User: How can a nanobody grip a site made mostly of hydrophobic strand residues, where any polar group it buries needs a partner? The target is a PKD domain-containing protein from Kribbella.

Target sequence: MLAETKSVVFPGLTVKVQPKDRTLVNFENNVYTDDSKVSSTTVTLLGFPVEVQATPISYTWRFGDGTPALTTSTPGKASPGKEIIHKYLKRGNVRLTVTTNYAARYNVAGTGWQYVPGTVPITGPATPLAIHEAIPVLVDPER

Starting nanobody: QVQLQESGGGLVQPGGSLRLSCAASGTNFFIVIMGWYRQAPGKERELVASITSNGFTTYAESVEGRFTISRDNVKNTLYLQMNSLKPEDTAMYYCRDILGGSWGQGTQVTVSS

Backbone model:
Amino acid sequence: MLAETKSVVFPGLTVKVQPKDRTLVNFENNVYTDDSKVSSTTVTLLGFPVEVQATPISYTWRFGDGTPALTTSTPGKASPGKEIIHKYLKRGNVRLTVTTNYAARYNVAGTGWQYVPGTVPITGPATPLAIHEAIPVLVDPER
Amino acid sequence: QVQLQESGGGLVQPGGSLRLSCAASGTNFFIVIMGWYRQAPGKERELVASITSNGFTTYAESVEGRFTISRDNVKNTLYLQMNSLKPEDTAMYYCRDILGGSWGQGTQVTVSS
Repeated sequence: MLAETKSVVFPGLTVKVQPKDRTLVNFENNVYTDDSKVSSTTVTLLGFPVEVQATPISYTWRFGDGTPALTTSTPGKASPGKEIIHKYLKRGNVRLTVTTNYAARYNVAGTGWQYVPGTVPITGPATPLAIHEAIPVLVDPER
Repeated sequence: QVQLQESGGGLVQPGGSLRLSCAASGTNFFIVIMGWYRQAPGKERELVASITSNGFTTYAESVEGRFTISRDNVKNTLYLQMNSLKPEDTAMYYCRDILGGSWGQGTQVTVSS
């Protein structure tokens, strides 16, 4: 009785950044993820259905510029709800990630939920961001 | 990421016993569901036994009553006690983190007179 067993993966979430794709040195950038949700899947193991549920409980943001990671209890919000703001102090290219920390529980054949001790950290794909310097433009000959 | 390393395979006569071990290492010690799979030559890899973090076990019908899966959460080690071995148990045995998808390298079990 062999069936191919699907692996179940806790979702890796993608950082969304505003403004998208590029920003300026010293500009306030809003970061968030809009995919955060309780995820549930069922695997069948040798005739036993096992429901697995993953609940996001915190988020660790890495901004790709050498600054310390920031951990929040919120996934952030798109503008105008801006909750998580980061400034870059140096031109260049960075890759942002968020690690979603999941609480996990499972239920074997409907017999009751069992909690996995600790959390399951899952890092999502990186989001590239280009940081440019503003170059002053002379608009007045007296200057 | 979880890294898995099996050991304990070998050559044994029919009716004999072996105990396989799988050492888990890496950044995740809370593996929800672990399993032993086997692959005989020319066949697909099949699930033989599974165990949850709280010790709930499942077994393929072909090994029920002969094999016992267990785990030691302190040592981060998964075991398969194989008793009353038969020639049809001959296979490469693999440890797997079922939800995470990671596989070990495998350990060969050969049951032959």

Reply: It has to match shape while making up for the water it displaces. All structures and binding changes here are computed predictions, not observations. Numbering runs sequentially along each chain, without an antibody scheme.

User: In the binder's CDR1, I33 rests on target L45. What does I33N do?

Reply: It is predicted to diminish binding, and no reliable pose emerges. An amide probably makes a poor neighbor for leucine.

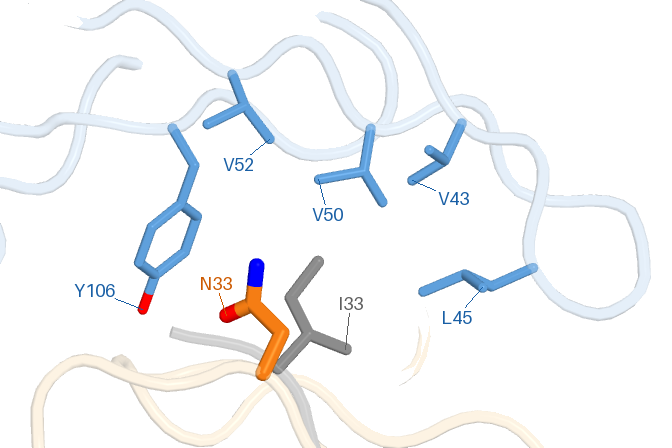
I33N overlaid on the parent pose near target L45 and Y106, with the old side chain gray, the new orange and target residues blue. Here and below, any dashes link polar atoms that lie close in one sampled model; the discussion ignores those that don't recur across predictions.

User: What about V32T+L99K? V32 touches target Y106, and L99 in CDR3 touches target V52.

Reply: Predicted binding diminishes, with the pose uncertain. Both edits bring polarity to hydrophobic contacts, so either could be responsible.

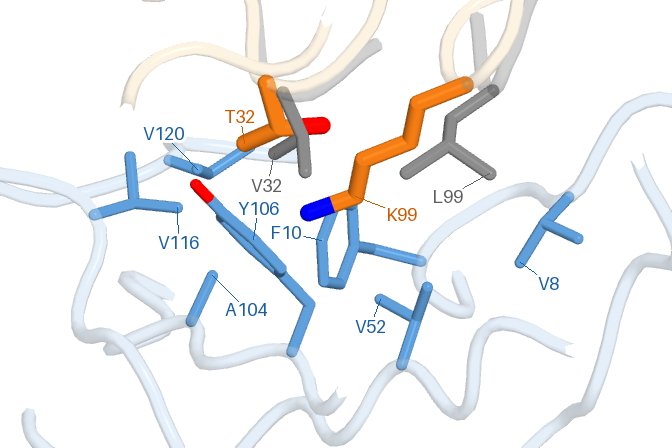
V32T+L99K overlaid on the parent pose near target F10, V52 and Y106.

User: V32P+G101Y changes that valine again, plus a CDR3 glycine with no lasting contact.

Reply: This variant is also predicted to diminish binding. Its placement is unresolved, though proline or the loss of glycine could strain a loop.

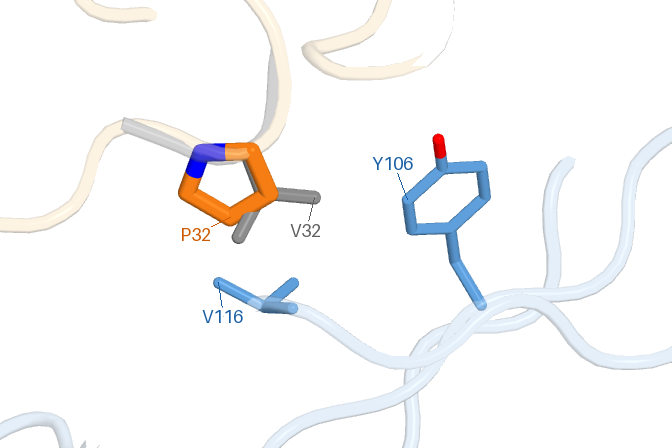
V32P overlaid on the parent pose beside target Y106 and V116.

User: And S53D+N54D+T58N in CDR2? S53 grazes target Y106 and V116, N54 hydrogen-bonds to target Y106 and Q114, and T58 meets target L46 and F48.

Reply: The edits are predicted to diminish binding and yield no dependable pose. Adjacent negative charges may be costly on this uncharged patch.

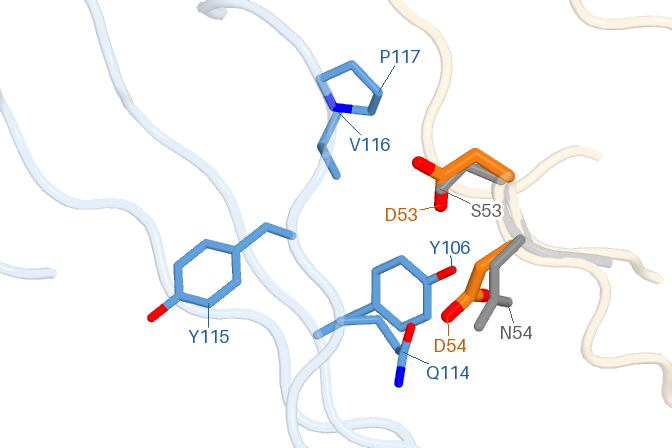
S53D and N54D overlaid on the parent pose near target Y106, Q114 and V116.

User: F30 in CDR1 lies against target V116. How does F30T fare?

Reply: It is predicted to boost binding and becomes the parent sequence. T30 touches target V120, and its smaller size may let the loop settle better.

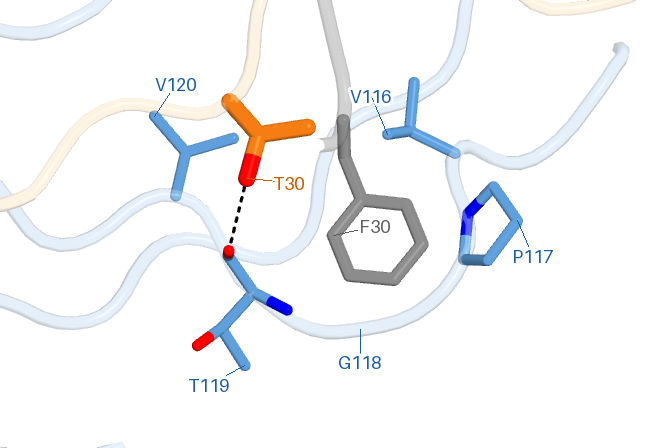
F30T beside target V116, P117 and V120.

User: Y59 skims target L46, and I98 in CDR3 contacts target L45. What of Y59H+I98Q?

Reply: Predicted binding diminishes sharply, without a trustworthy pose. I98Q is the likelier cause, since it puts an amide against L45, but it isn't tested alone.

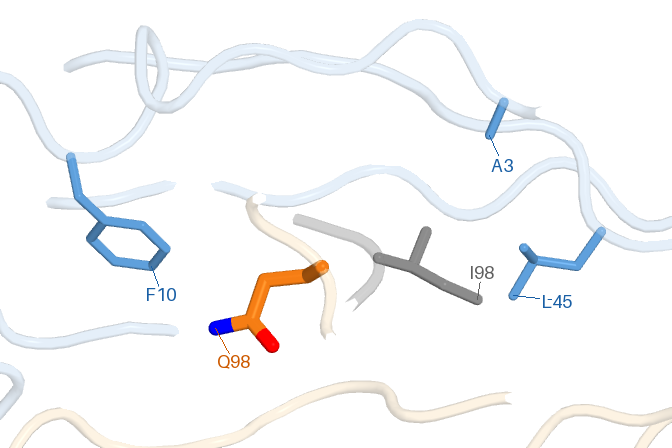
I98Q overlaid on the parent pose near target F10 and L45.

User: F29Y+S53Y+G100M changes residues that only brush the target: F29 at V120, S53 at Y106 and V116, and G100 at S7.

Reply: Together they are predicted to boost binding, giving a new parent sequence. Y53 lies on target V116 and P117, M100 reaches target S7, F10 and I122, and T58 picks up target L45. Y29 holds no persistent contact. Added hydrophobic coverage plausibly helps, though the credit can't be divided.

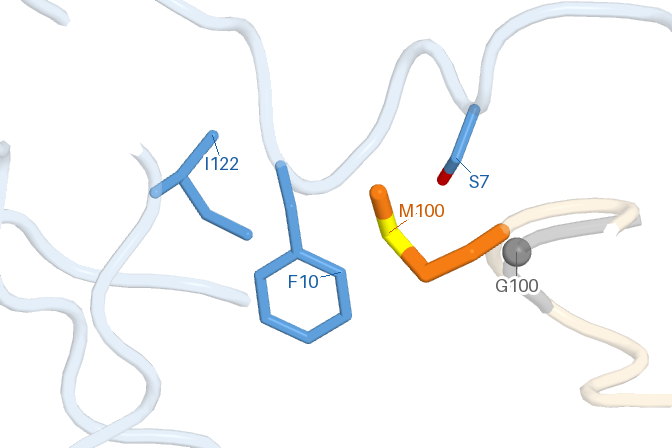
G100M among target S7, F10 and I122.

User: What about V32Y+T58F+M100N? V32 now touches target Y106 and V116, T58 spans target L45, L46 and F48, and M100 has its new contacts.

Reply: The variant is predicted to diminish binding greatly, leaving no credible pose. The rings may crowd the interface, while asparagine gives up methionine's hydrophobic reach.

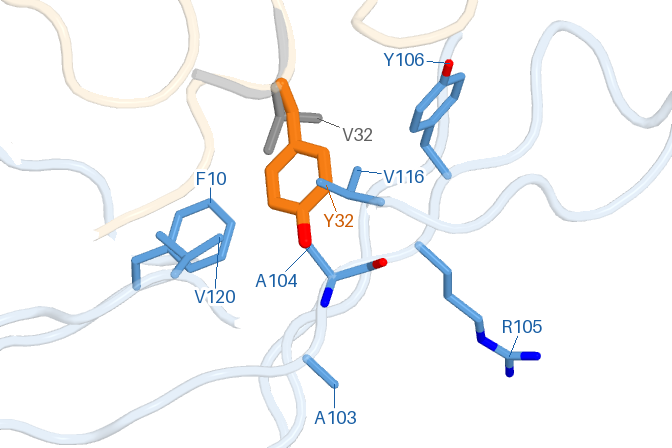
V32Y overlaid on the parent pose near target A104, Y106 and V116.

User: Binder T52 leans on target Y106 and hydrogen-bonds to it. And T52W?

Reply: Alone, it is predicted to diminish binding severely, and the pose is unclear. Tryptophan removes the hydroxyl and is probably too bulky.

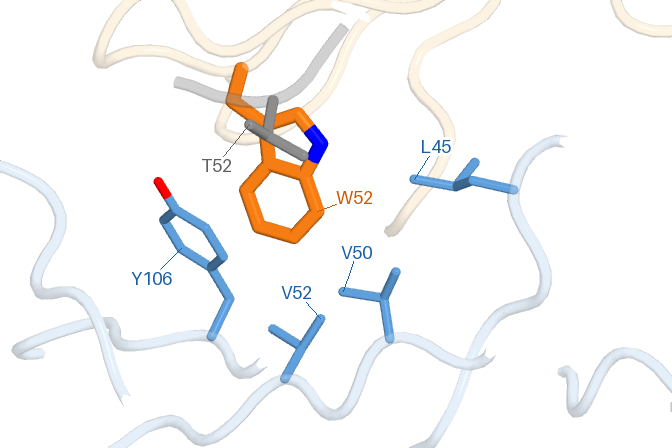
T52W near target L45, V50, V52 and Y106.

User: Consider T30R+N54Y+L99D. T30 now touches target V116, and N54 bonds to target Y106. L99 contacts target F10, V43 and V52, with a backbone hydrogen bond to S7.

Reply: Predicted binding diminishes steeply, with no settled pose. Aspartate in that hydrophobic cluster is a likely contributor, though the other edits may hurt too.

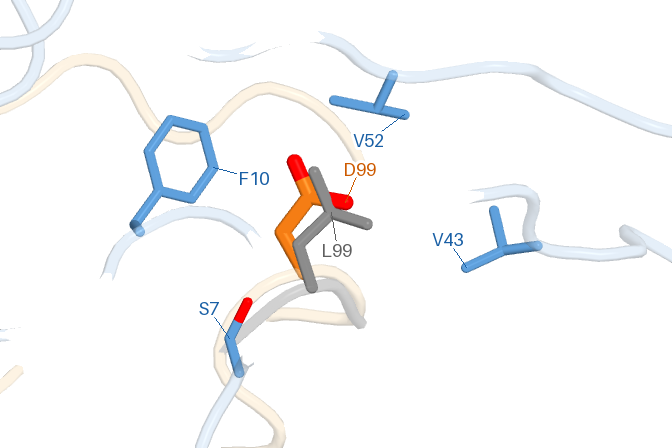
L99D overlaid on the parent pose among target F10, V43 and V52.

User: N28 in CDR1 grazes target P121, and Y53 covers target V116 and P117. What does N28D+Y53H do?

Reply: Binding is predicted to stay about level, so the parent sequence stands. D28 has no stable contact. H53 keeps V116 and hydrogen-bonds to target Y106, perhaps offsetting its loss of P117 and N54's lost packing with Y106.

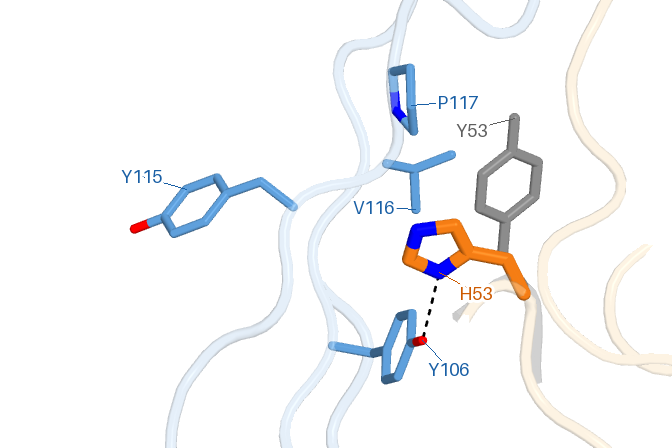
Y53H beside target Y106, V116 and P117.

User: And T52V+T58N+Y59L? These sit at target Y106, the L45, L46 and F48 patch, and the edge of L46, respectively.

Reply: This combination is predicted to diminish binding substantially, and the pose moves. Binder V52 touches target Y106 and V108, N58 bonds to target L45's backbone, and L59 still only skims L46. Both position 52 and N54 lose a hydrogen bond to Y106, which may outweigh the new one.

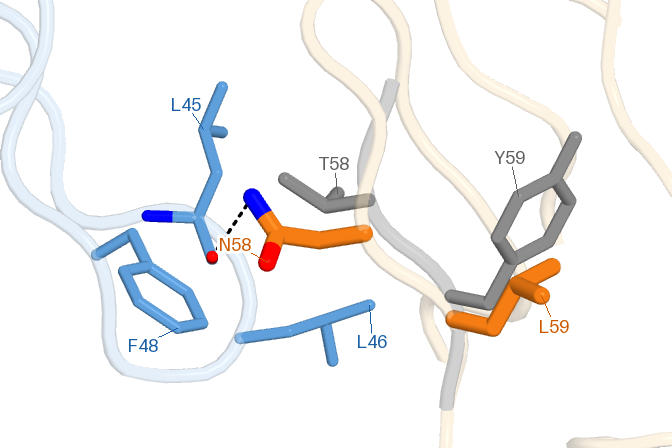
T58N and Y59L near target L45, L46 and F48.

User: L99 nestles among target F10, V43 and V52. What happens with L99F?

Reply: It is predicted to diminish binding. F99 keeps F10 and V52 but loses V43, and its backbone bond moves from target S7 to V9. M100 loses target F10, and N54 its packing with target Y106. Shape seems to matter here as well as hydrophobicity.

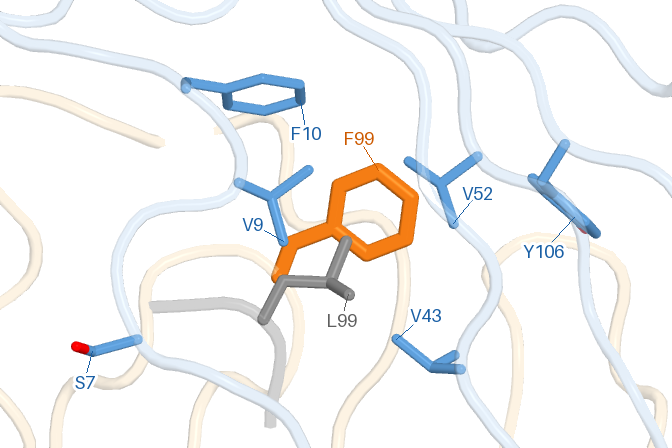
L99F among target V9, F10, V43 and V52.

User: T58 sits on target L45, L46 and F48. How about T58V?

Reply: Predicted binding is essentially unchanged, and the edit isn't kept. Valine makes the same contacts, while M100 gains target K6. Threonine's hydroxyl appears dispensable here.

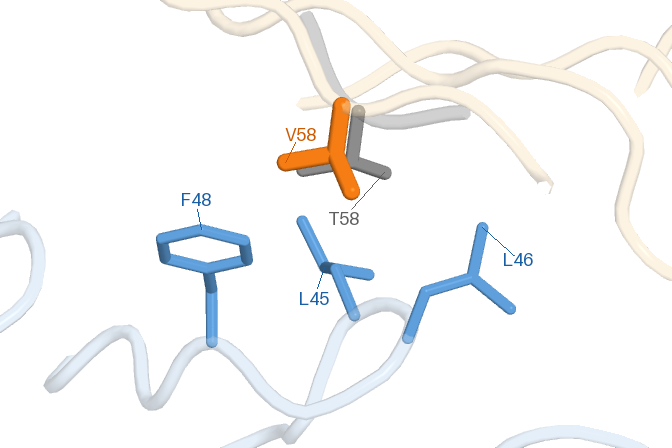
T58V against target L45, L46 and F48.

User: And Y53W, where tyrosine covers target V116 and P117?

Reply: It is predicted to leave binding much the same, so Y53 stays. Tryptophan covers the same residues, and N54 gains contact with target Q114. The extra ring area apparently adds little.

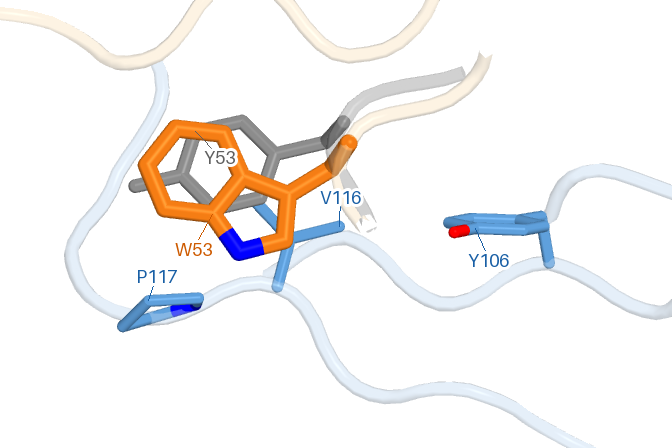
Y53W near target Y106, V116 and P117.

User: What of Y29F+T30F+Y53N? Y29 has no regular contact, while T30 touches target V116 and Y53 target V116 and P117.

Reply: These edits are predicted to diminish binding markedly. F29 stays unengaged, F30 takes V116 and P117, and N53 bonds to target Y106 while T52 loses its own bond there. Restoring F30 undoes an earlier gain, which may explain part of the drop.

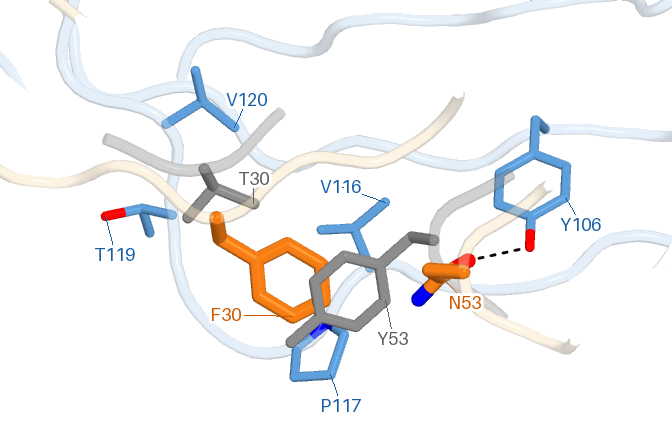
T30F and Y53N near target Y106, V116 and P117.

User: V32 contacts target Y106 and V116, and N54 bonds to Y106 through backbone and side chain. What does V32I+N54G do?

Reply: The pair is predicted to boost binding and is carried forward. I32 keeps both contacts, G54 keeps the backbone bond, and Y53 loses V116. Isoleucine may fill the space better, or glycine may ease the turn, but the contacts alone don't explain the gain.

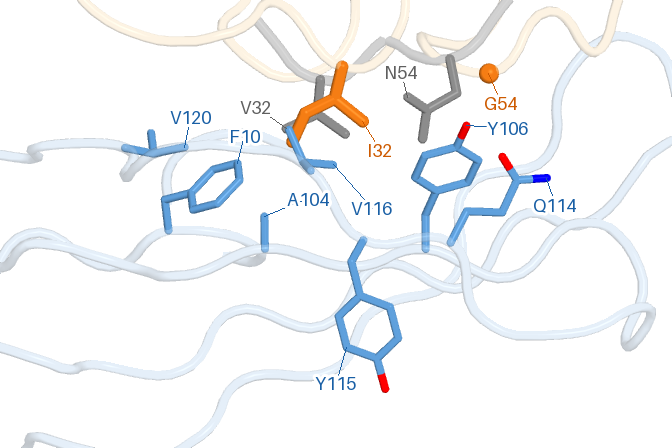
V32I and N54G near target Y106, Q114 and V116.

User: Which design comes out best, and what does this target want?

Reply: The best carries F29Y+F30T+V32I+S53Y+N54G+G100M. It is predicted to bind far better than the start, with a confidently modelled interface.

Final sequence: QVQLQESGGGLVQPGGSLRLSCAASGTNYTIIIMGWYRQAPGKERELVASITYGGFTTYAESVEGRFTISRDNVKNTLYLQMNSLKPEDTAMYYCRDILMGSWGQGTQVTVSS

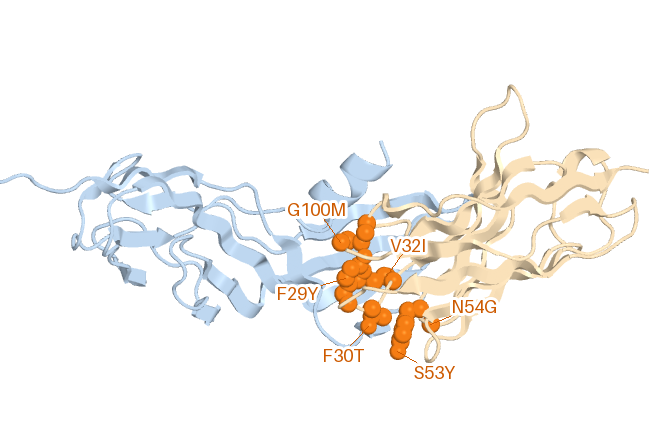
The final complex, with the target pale blue, the binder pale orange and side chains that differ from the start as orange spheres.

The predictions favor aliphatic side chains at the core: binder I33 and I98 on target L45, L99 among target F10, V43 and V52, and M100 reaching target F10 and I122. Around target Y106, they favor isoleucine at 32 together with glycine at 54, and hydrogen bonds from T52 and the backbone of 54.

Binder position 58 accepts threonine or valine against target L45, L46 and F48. Position 30 prefers threonine to phenylalanine, while 53 tolerates tyrosine or tryptophan by target P117.

The predictions argue against asparagine at 33, tryptophan at 52 and phenylalanine at 99. Charges or amides on the hydrophobic contacts and rings at 32 or 58 also look unfavorable, though that evidence comes from combined edits.